Nanobody variants against a hemerythrin-like domain-containing protein from Archangiaceae

Target, a hemerythrin-like domain-containing protein (possibly one domain of it): MSTPSTPPRYDFYSPIHKGLRRTMSRLLERMGSANFADAAQSSAILGELRVLLEACSHHIKHENTFIHPTIEERLKGASSKTAQEHEGHRKELAELQHQADALQQAPEQARPALAHTLYLSFSRFVGENLAHMAEEEQELMGKLHAHFSDAELMAMEGKILSTIAPDLMMTFMTMMIPAMNRDERAAVLGGMKQAAPPEAFNAVLQVAARPNLDTADWQDLTRKLGVSA
Starting nanobody, numbered sequentially along the chain: QVQLVETGGGLVQPGGSLKLSCAASGSLYWPVMVGWYRQAPGKQRELVATMFFYGSTISEDSVKGRFTISRDNAKNTVYLQMNSLKPEDTAVYYCNAFLPGDDGKDYWGQGTQVTVSS

The predicted pose of the binder on its target:
């Protein structure tokens, strides 16, 4: 049961998918228990939903623009199913945004029915996306590992990362960091401490990590990074 | 506007060492990925080593253990330490960077010649 001495293959799906899974799951739970007649709860949840929907839209665009065409150059047809599923998800994203807008504009007595409709629509979207992301990691990533070097996979991700403006990058990091385990956080933020300007590292630490980790996870991270202890 | 300038190339005997430098001028943007590529005459440009902004690196198999990528954040400079040089390492070496917000556009230096010959 020993692990091989070779490093694991490069995986550009897992970190962002863990972030999206966590965000979707937590928001689904909060929608189920929320009182949408309460203006503060309603506003907070709908605001978080809109951030998530925007992130999903960008994530779909990144895959369709930078990953699928590169796959198709070498493995024609390999991304066809996931590309078709993306079309359906884009329609669902538009429907969820419409329902969120309708709920936000509704008088108090209409909110429970609209909230229930939104909750069921979001539940379906979450279920479909969880299955979709698992398939990408289990099947498509496997084909990528069989036919592309890690250097080629990193180059695909590099192109995606270069398109992301700083505010969107912070949104993604805010989703991803709390979805990591302690060793993964230490690796990513430790790498940034070494390789990024101090201001960029501190911004990610204070905006993406600190508000989103519980006390024990925060203390573990700062100890491993050797910061502010 | 970013310019990448490589230095440190030259003629060296087999078994020798060189350290290449890539200095960025202009923008203070932090590269999301920075690395070194090489191109021998008549061949396609190939990756030598690369580093992401979170410190992850990868090197081409033929240079593992011999070449090391590193960076000095204060100088906005990336290095390639090349040891145990072989004649097949002869190439023009290019610095490459991907910067945030440039729609997948990458930047290349002019290149520096490394020649390994007795």

Structures and effects alike were computed, not measured: each effect came from comparing how a structure prediction model scored the interface before and after a swap.

1. G104D, in CDR3, is predicted to be deleterious, so the parent sequence stayed as it was. G104 made a hydrogen bond from its backbone to the target's S162. With D104, the model could not place the residue with confidence. Glycine has no side chain, so the likely problem is the added bulk and charge at a tight spot.

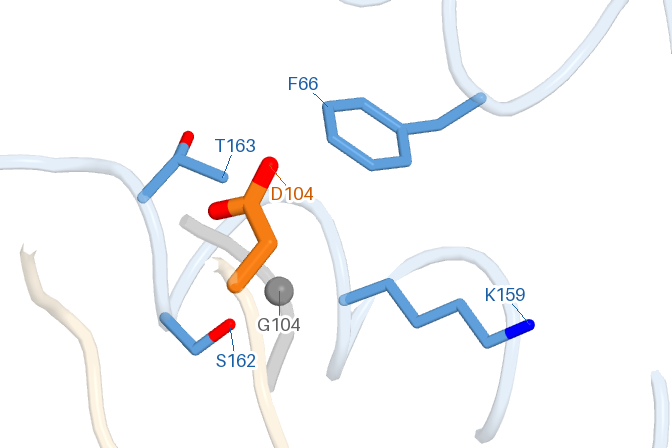
Close-up of G104D laid onto the earlier pose, with the old side chain in gray, the new one in orange and the target's F66, K159, S162 and T163 in blue. Throughout, dashed lines are the polar contacts of just the one model drawn; the description keeps to bonds found in a majority of the models.

2. I58P, in CDR2, is predicted to be neutral, and it was not carried forward. I58 packed against the target's D150, A151 and M154, while P58 kept only M154. The binder's N73 also lost a hydrogen bond to the backbone of the target's Q194. Both side chains are nonpolar, which may be why the thinner contact cost so little.

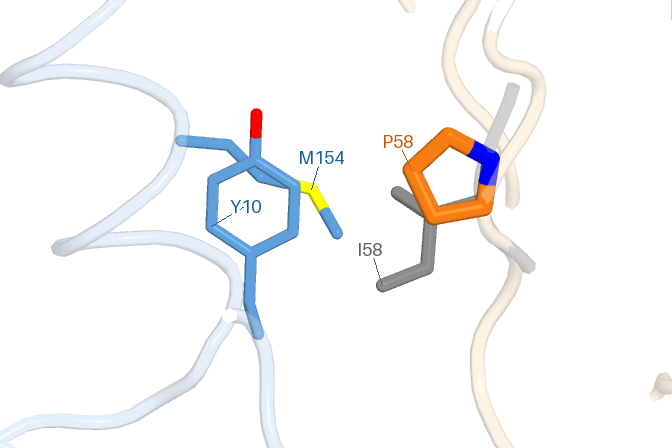
Close-up of I58P, with the old binder laid onto the new pose and the target's Y10 and M154 drawn.

3. G55R, also in CDR2, is predicted to be beneficial and became the new parent sequence. G55 had only grazed the target's G191 and A195. R55 formed a salt bridge with the target's E157 and packed on its Y10. Nearby, the binder's Y54 gave up a hydrogen bond to Y10 but gained contact with L161, and M33 lost its contact with G158. The pairing of opposite charges probably outweighed those losses.

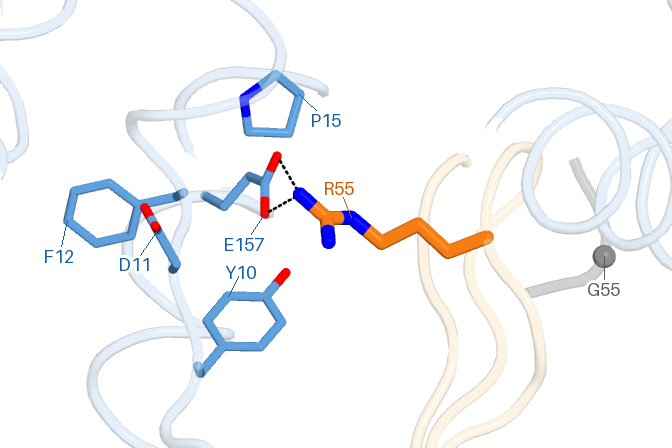
Close-up of G55R, with the old binder laid onto the new pose and the target's Y10, D11, F12, P15 and E157 drawn.

4. G101W/D103M changed two CDR3 positions together. This variant is much less likely to bind, by the model, and was dropped. G101 had shared a backbone-to-backbone hydrogen bond with the target's S162, while D103 only brushed F66, S162 and T163. Neither new side chain could be placed reliably. Two large side chains may be too much for this stretch, but the pair cannot show which swap did the harm.

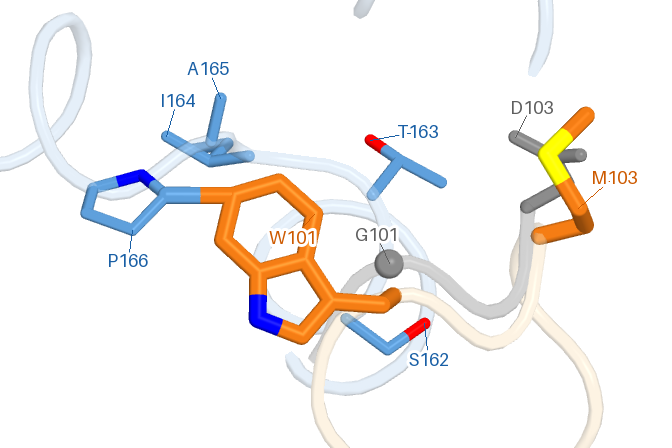
Close-up of G101W/D103M, with the target's S162, T163, I164, A165 and P166 drawn.

5. F53W/Y54F altered two neighbors in CDR2. The variant is predicted to be strongly beneficial, and it replaced the parent sequence. F53 had packed on the target's L161, M169 and M192. W53 instead packed on A195, A196 and P197, with a side-chain hydrogen bond to the backbone of A195 and a backbone-to-backbone one with M192. F54 lost Y54's hydrogen bond to E157 but kept L161, V188 and M192 and added M169 and M173. Larger aromatic surface at 53 and a less polar ring at 54 both suit these mostly nonpolar surroundings, though their shares of the gain are unknown.

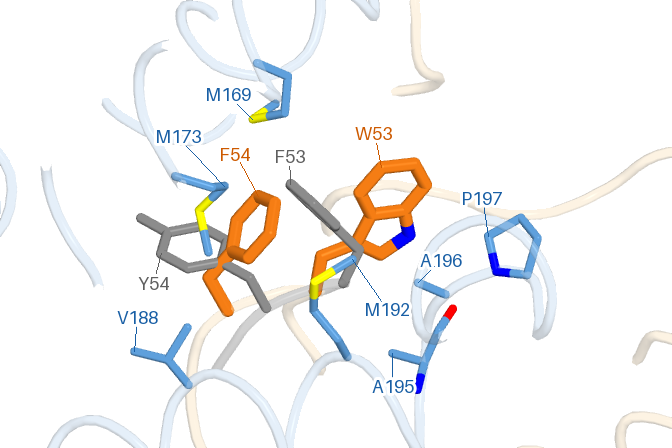
Close-up of F53W/Y54F, with the target's M169, M173, V188, M192, A195, A196 and P197 drawn.

6. F98L, in CDR3, is predicted to be strongly deleterious, and the parent sequence was kept. F98 packed on the target's A155, G158 and K159; L98 held only G158. The binder's W30 also lost P198. Leucine is nonpolar too, so the loss probably reflects its smaller size and missing ring.

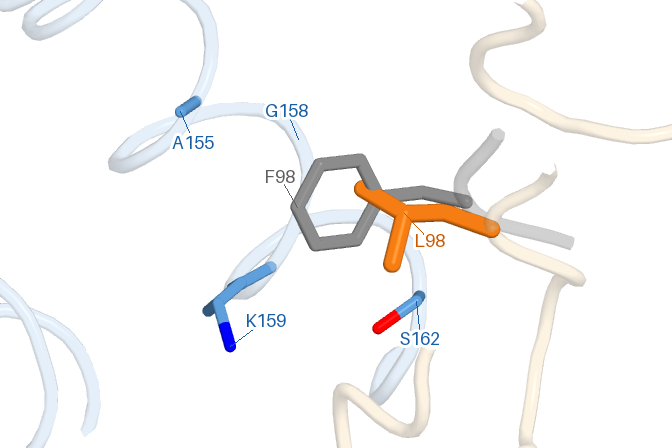
Close-up of F98L, with the target's A155, G158, K159 and S162 drawn.

7. R55P/G101A paired a CDR2 swap with a CDR3 swap. By the model it is far less likely to bind, and it went no further. R55 had held the target's E157 by a salt bridge, Y10 by packing and a hydrogen bond, and the backbone of D11 by another hydrogen bond. P55 had no lasting contact, nor did A101, where G101 had bonded to S162 through its backbone. The whole pose shifted. Losing the arginine's charge is a plausible cause, but the alanine may share the blame.

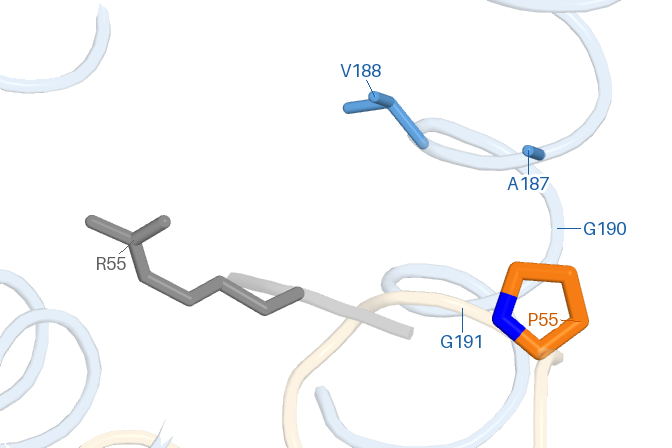
Close-up of R55P from the R55P/G101A variant, with the old binder laid onto the new pose and the target's A187, V188, G190 and G191 drawn.

8. F98W/G104P, both in CDR3, is predicted to be severely deleterious, leaving the parent sequence unchanged. F98 had packed on the target's A155, G158 and K159, and G104 had made its backbone hydrogen bond to S162. The model was unsure where either replacement sat. Tryptophan is larger than phenylalanine and proline stiffens the backbone, so either could have disturbed the loop.

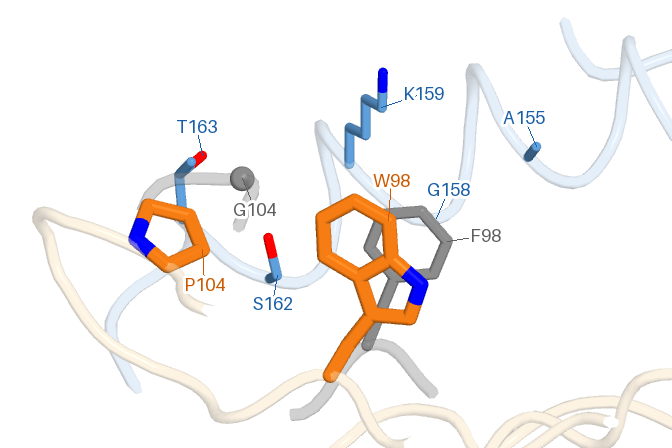
Close-up of F98W/G104P, with the target's A155, G158, K159, S162 and T163 drawn.

9. M33N, in CDR1, is much less likely to bind, by the model, and was not adopted. M33 packed on the target's M154, A155 and G158. N33 made a hydrogen bond to S162 instead, and the binder settled into a different pose. A polar side chain was probably a poor substitute for a nonpolar one here.

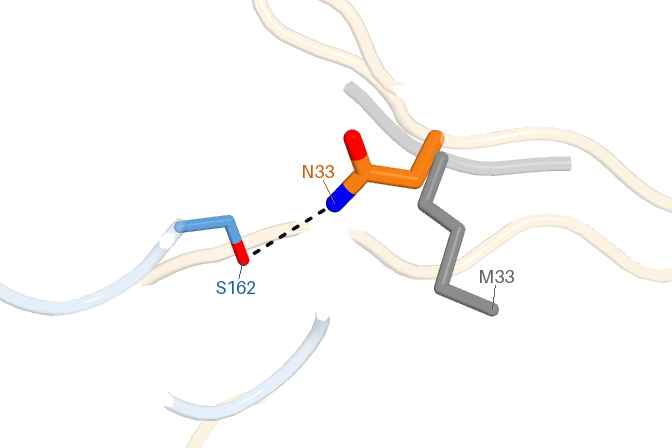
Close-up of M33N, with the old binder laid onto the new pose and the target's S162 drawn.

10. D103W, tested alone in CDR3, is predicted to be highly deleterious, so the parent sequence stood. D103 just grazed the target's S162 and T163, whereas W103 packed on T163. The added contact does not explain the drop; the bulk of tryptophan may strain the loop.

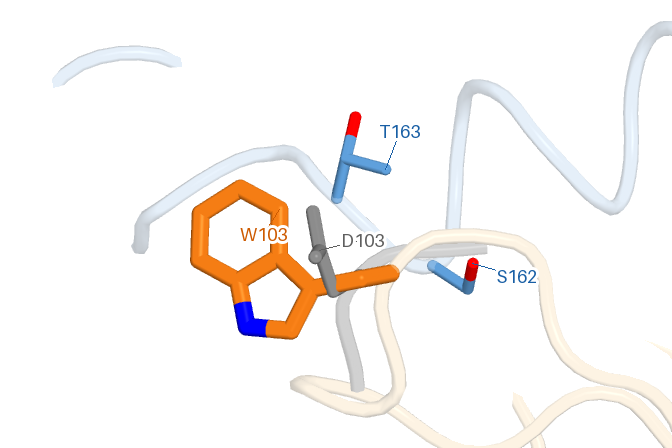
Close-up of D103W, with the target's S162 and T163 drawn.

11. F54L, in CDR2, is predicted to be deleterious and was set aside. F54 packed on the target's L161, M169, M173, V188 and M192, and L54 retained only L161 and M173. The binder's R55 also lost its hydrogen bond to Y10. The smaller, non-aromatic side chain probably fills this nonpolar site less well.

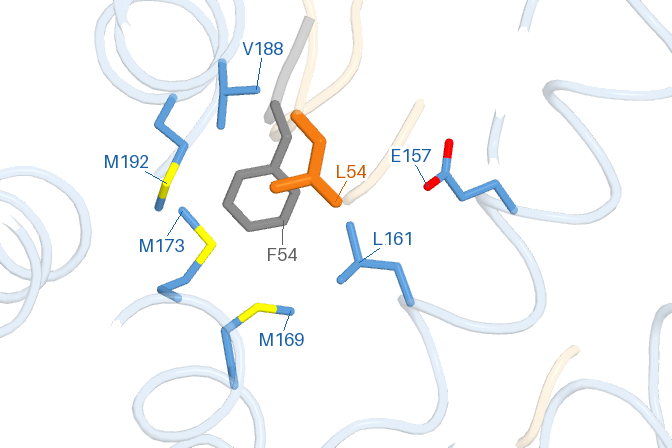
Close-up of F54L, with the target's E157, L161, M169, M173, V188 and M192 drawn.

12. I58P/F98M joined a CDR2 swap to a CDR3 swap. It is predicted to be strongly deleterious, and the parent sequence held. P58 kept I58's contact with the target's M154, while M98 kept G158 and K159 but lost A155. Farther off, W30 lost A195 and A196, and W53 lost its backbone bond with M192. The missing ring at 98 is a reasonable suspect, though the pair does not isolate it.

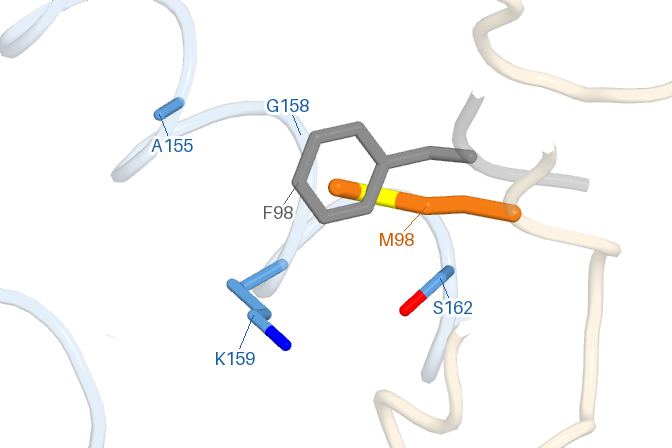
Close-up of F98M from the I58P/F98M variant, with the target's A155, G158, K159 and S162 drawn.

13. S56P, in CDR2, is predicted to be beneficial and was carried forward as the parent sequence. S56 had scarcely met the target's A187; P56 packed on it. The binder's L47 also gained M154. Proline is less polar than serine, which probably suits an alanine neighbor.

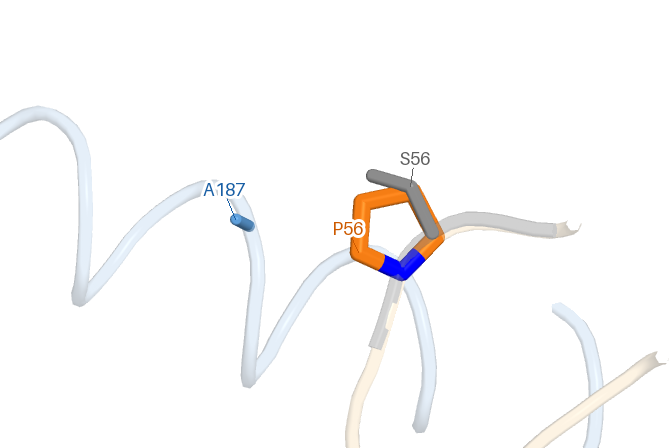
Close-up of S56P, with the target's A187 drawn.

14. Y29K/D106E combined a CDR1 swap with one in CDR3. The variant is less likely to bind, by the model, and was rejected. Neither position had a steady target contact before or after. Elsewhere, T50 gained the target's M154 and F52 gained E157, while I58 lost M154. These contacts do not explain the result.

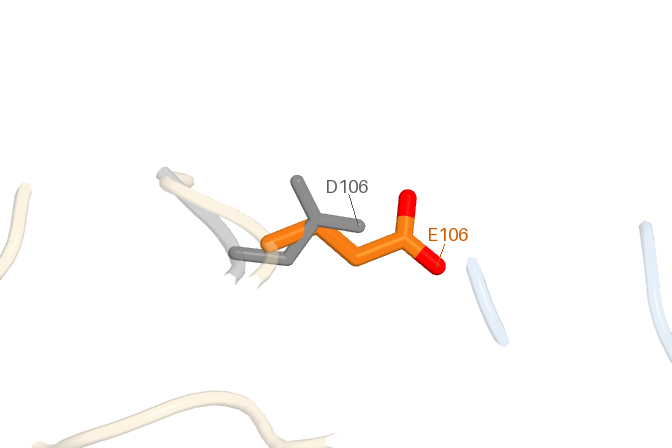
Close-up of D106E from the Y29K/D106E variant, with no target residue near enough to be drawn.

15. Y29K/D103G, again spanning CDR1 and CDR3, is predicted to be deleterious, and the parent sequence was retained. Position 29 still had no steady contact. G103 gained a backbone-to-backbone hydrogen bond with the target's S162, where D103 had only skimmed S162 and T163. The contacts offer no reason for the decline, and the two swaps cannot be separated.

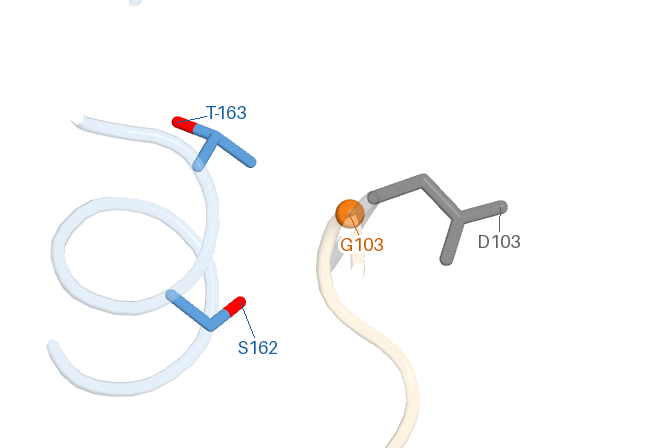
Close-up of D103G from the Y29K/D103G variant, with the target's S162 and T163 drawn.

The best design overall is the parent sequence from variant 13, carrying F53W/Y54F/G55R/S56P. It is predicted to be far better than the starting nanobody.

Best design: QVQLVETGGGLVQPGGSLKLSCAASGSLYWPVMVGWYRQAPGKQRELVATMFWFRPTISEDSVKGRFTISRDNAKNTVYLQMNSLKPEDTAVYYCNAFLPGDDGKDYWGQGTQVTVSS

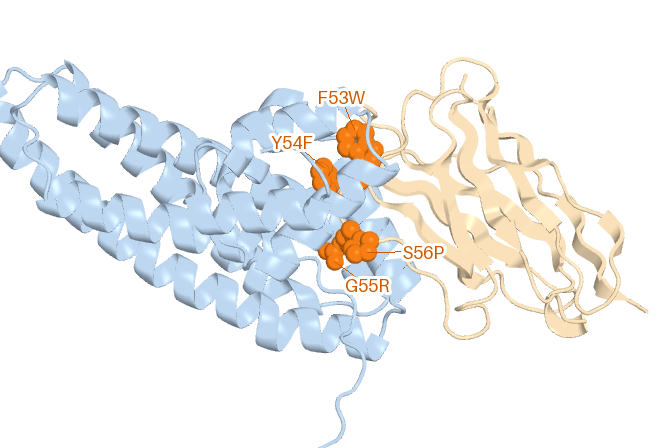
The whole complex, with the target in pale blue, the binder in pale orange and the side chains that differ from the start as orange spheres.

What does this target want from a binder? The predictions favor a CDR2 tip with four different jobs. Position 53 favors tryptophan, against A195, A196 and P197, and position 54 favors phenylalanine, among L161, M169, M173, V188 and M192. Those two arrived together, but F54L alone supports keeping the ring at 54. Position 55 wants a positive charge facing E157, and position 56 a small nonpolar residue beside A187.

In CDR3, keep phenylalanine at 98: leucine failed alone, and methionine and tryptophan failed in pairs. Keep glycine at 104, where aspartate alone did harm, and preferably at 101, where the evidence comes only from pairs. Avoid tryptophan at 103; methionine and glycine there also did poorly, but never alone.

In CDR1, keep a nonpolar side chain at 33, since asparagine did badly. Lysine at 29 is best avoided, with some doubt, because both variants carrying it had a second swap. Position 58 looks more forgiving, since proline alone was neutral in the starting design.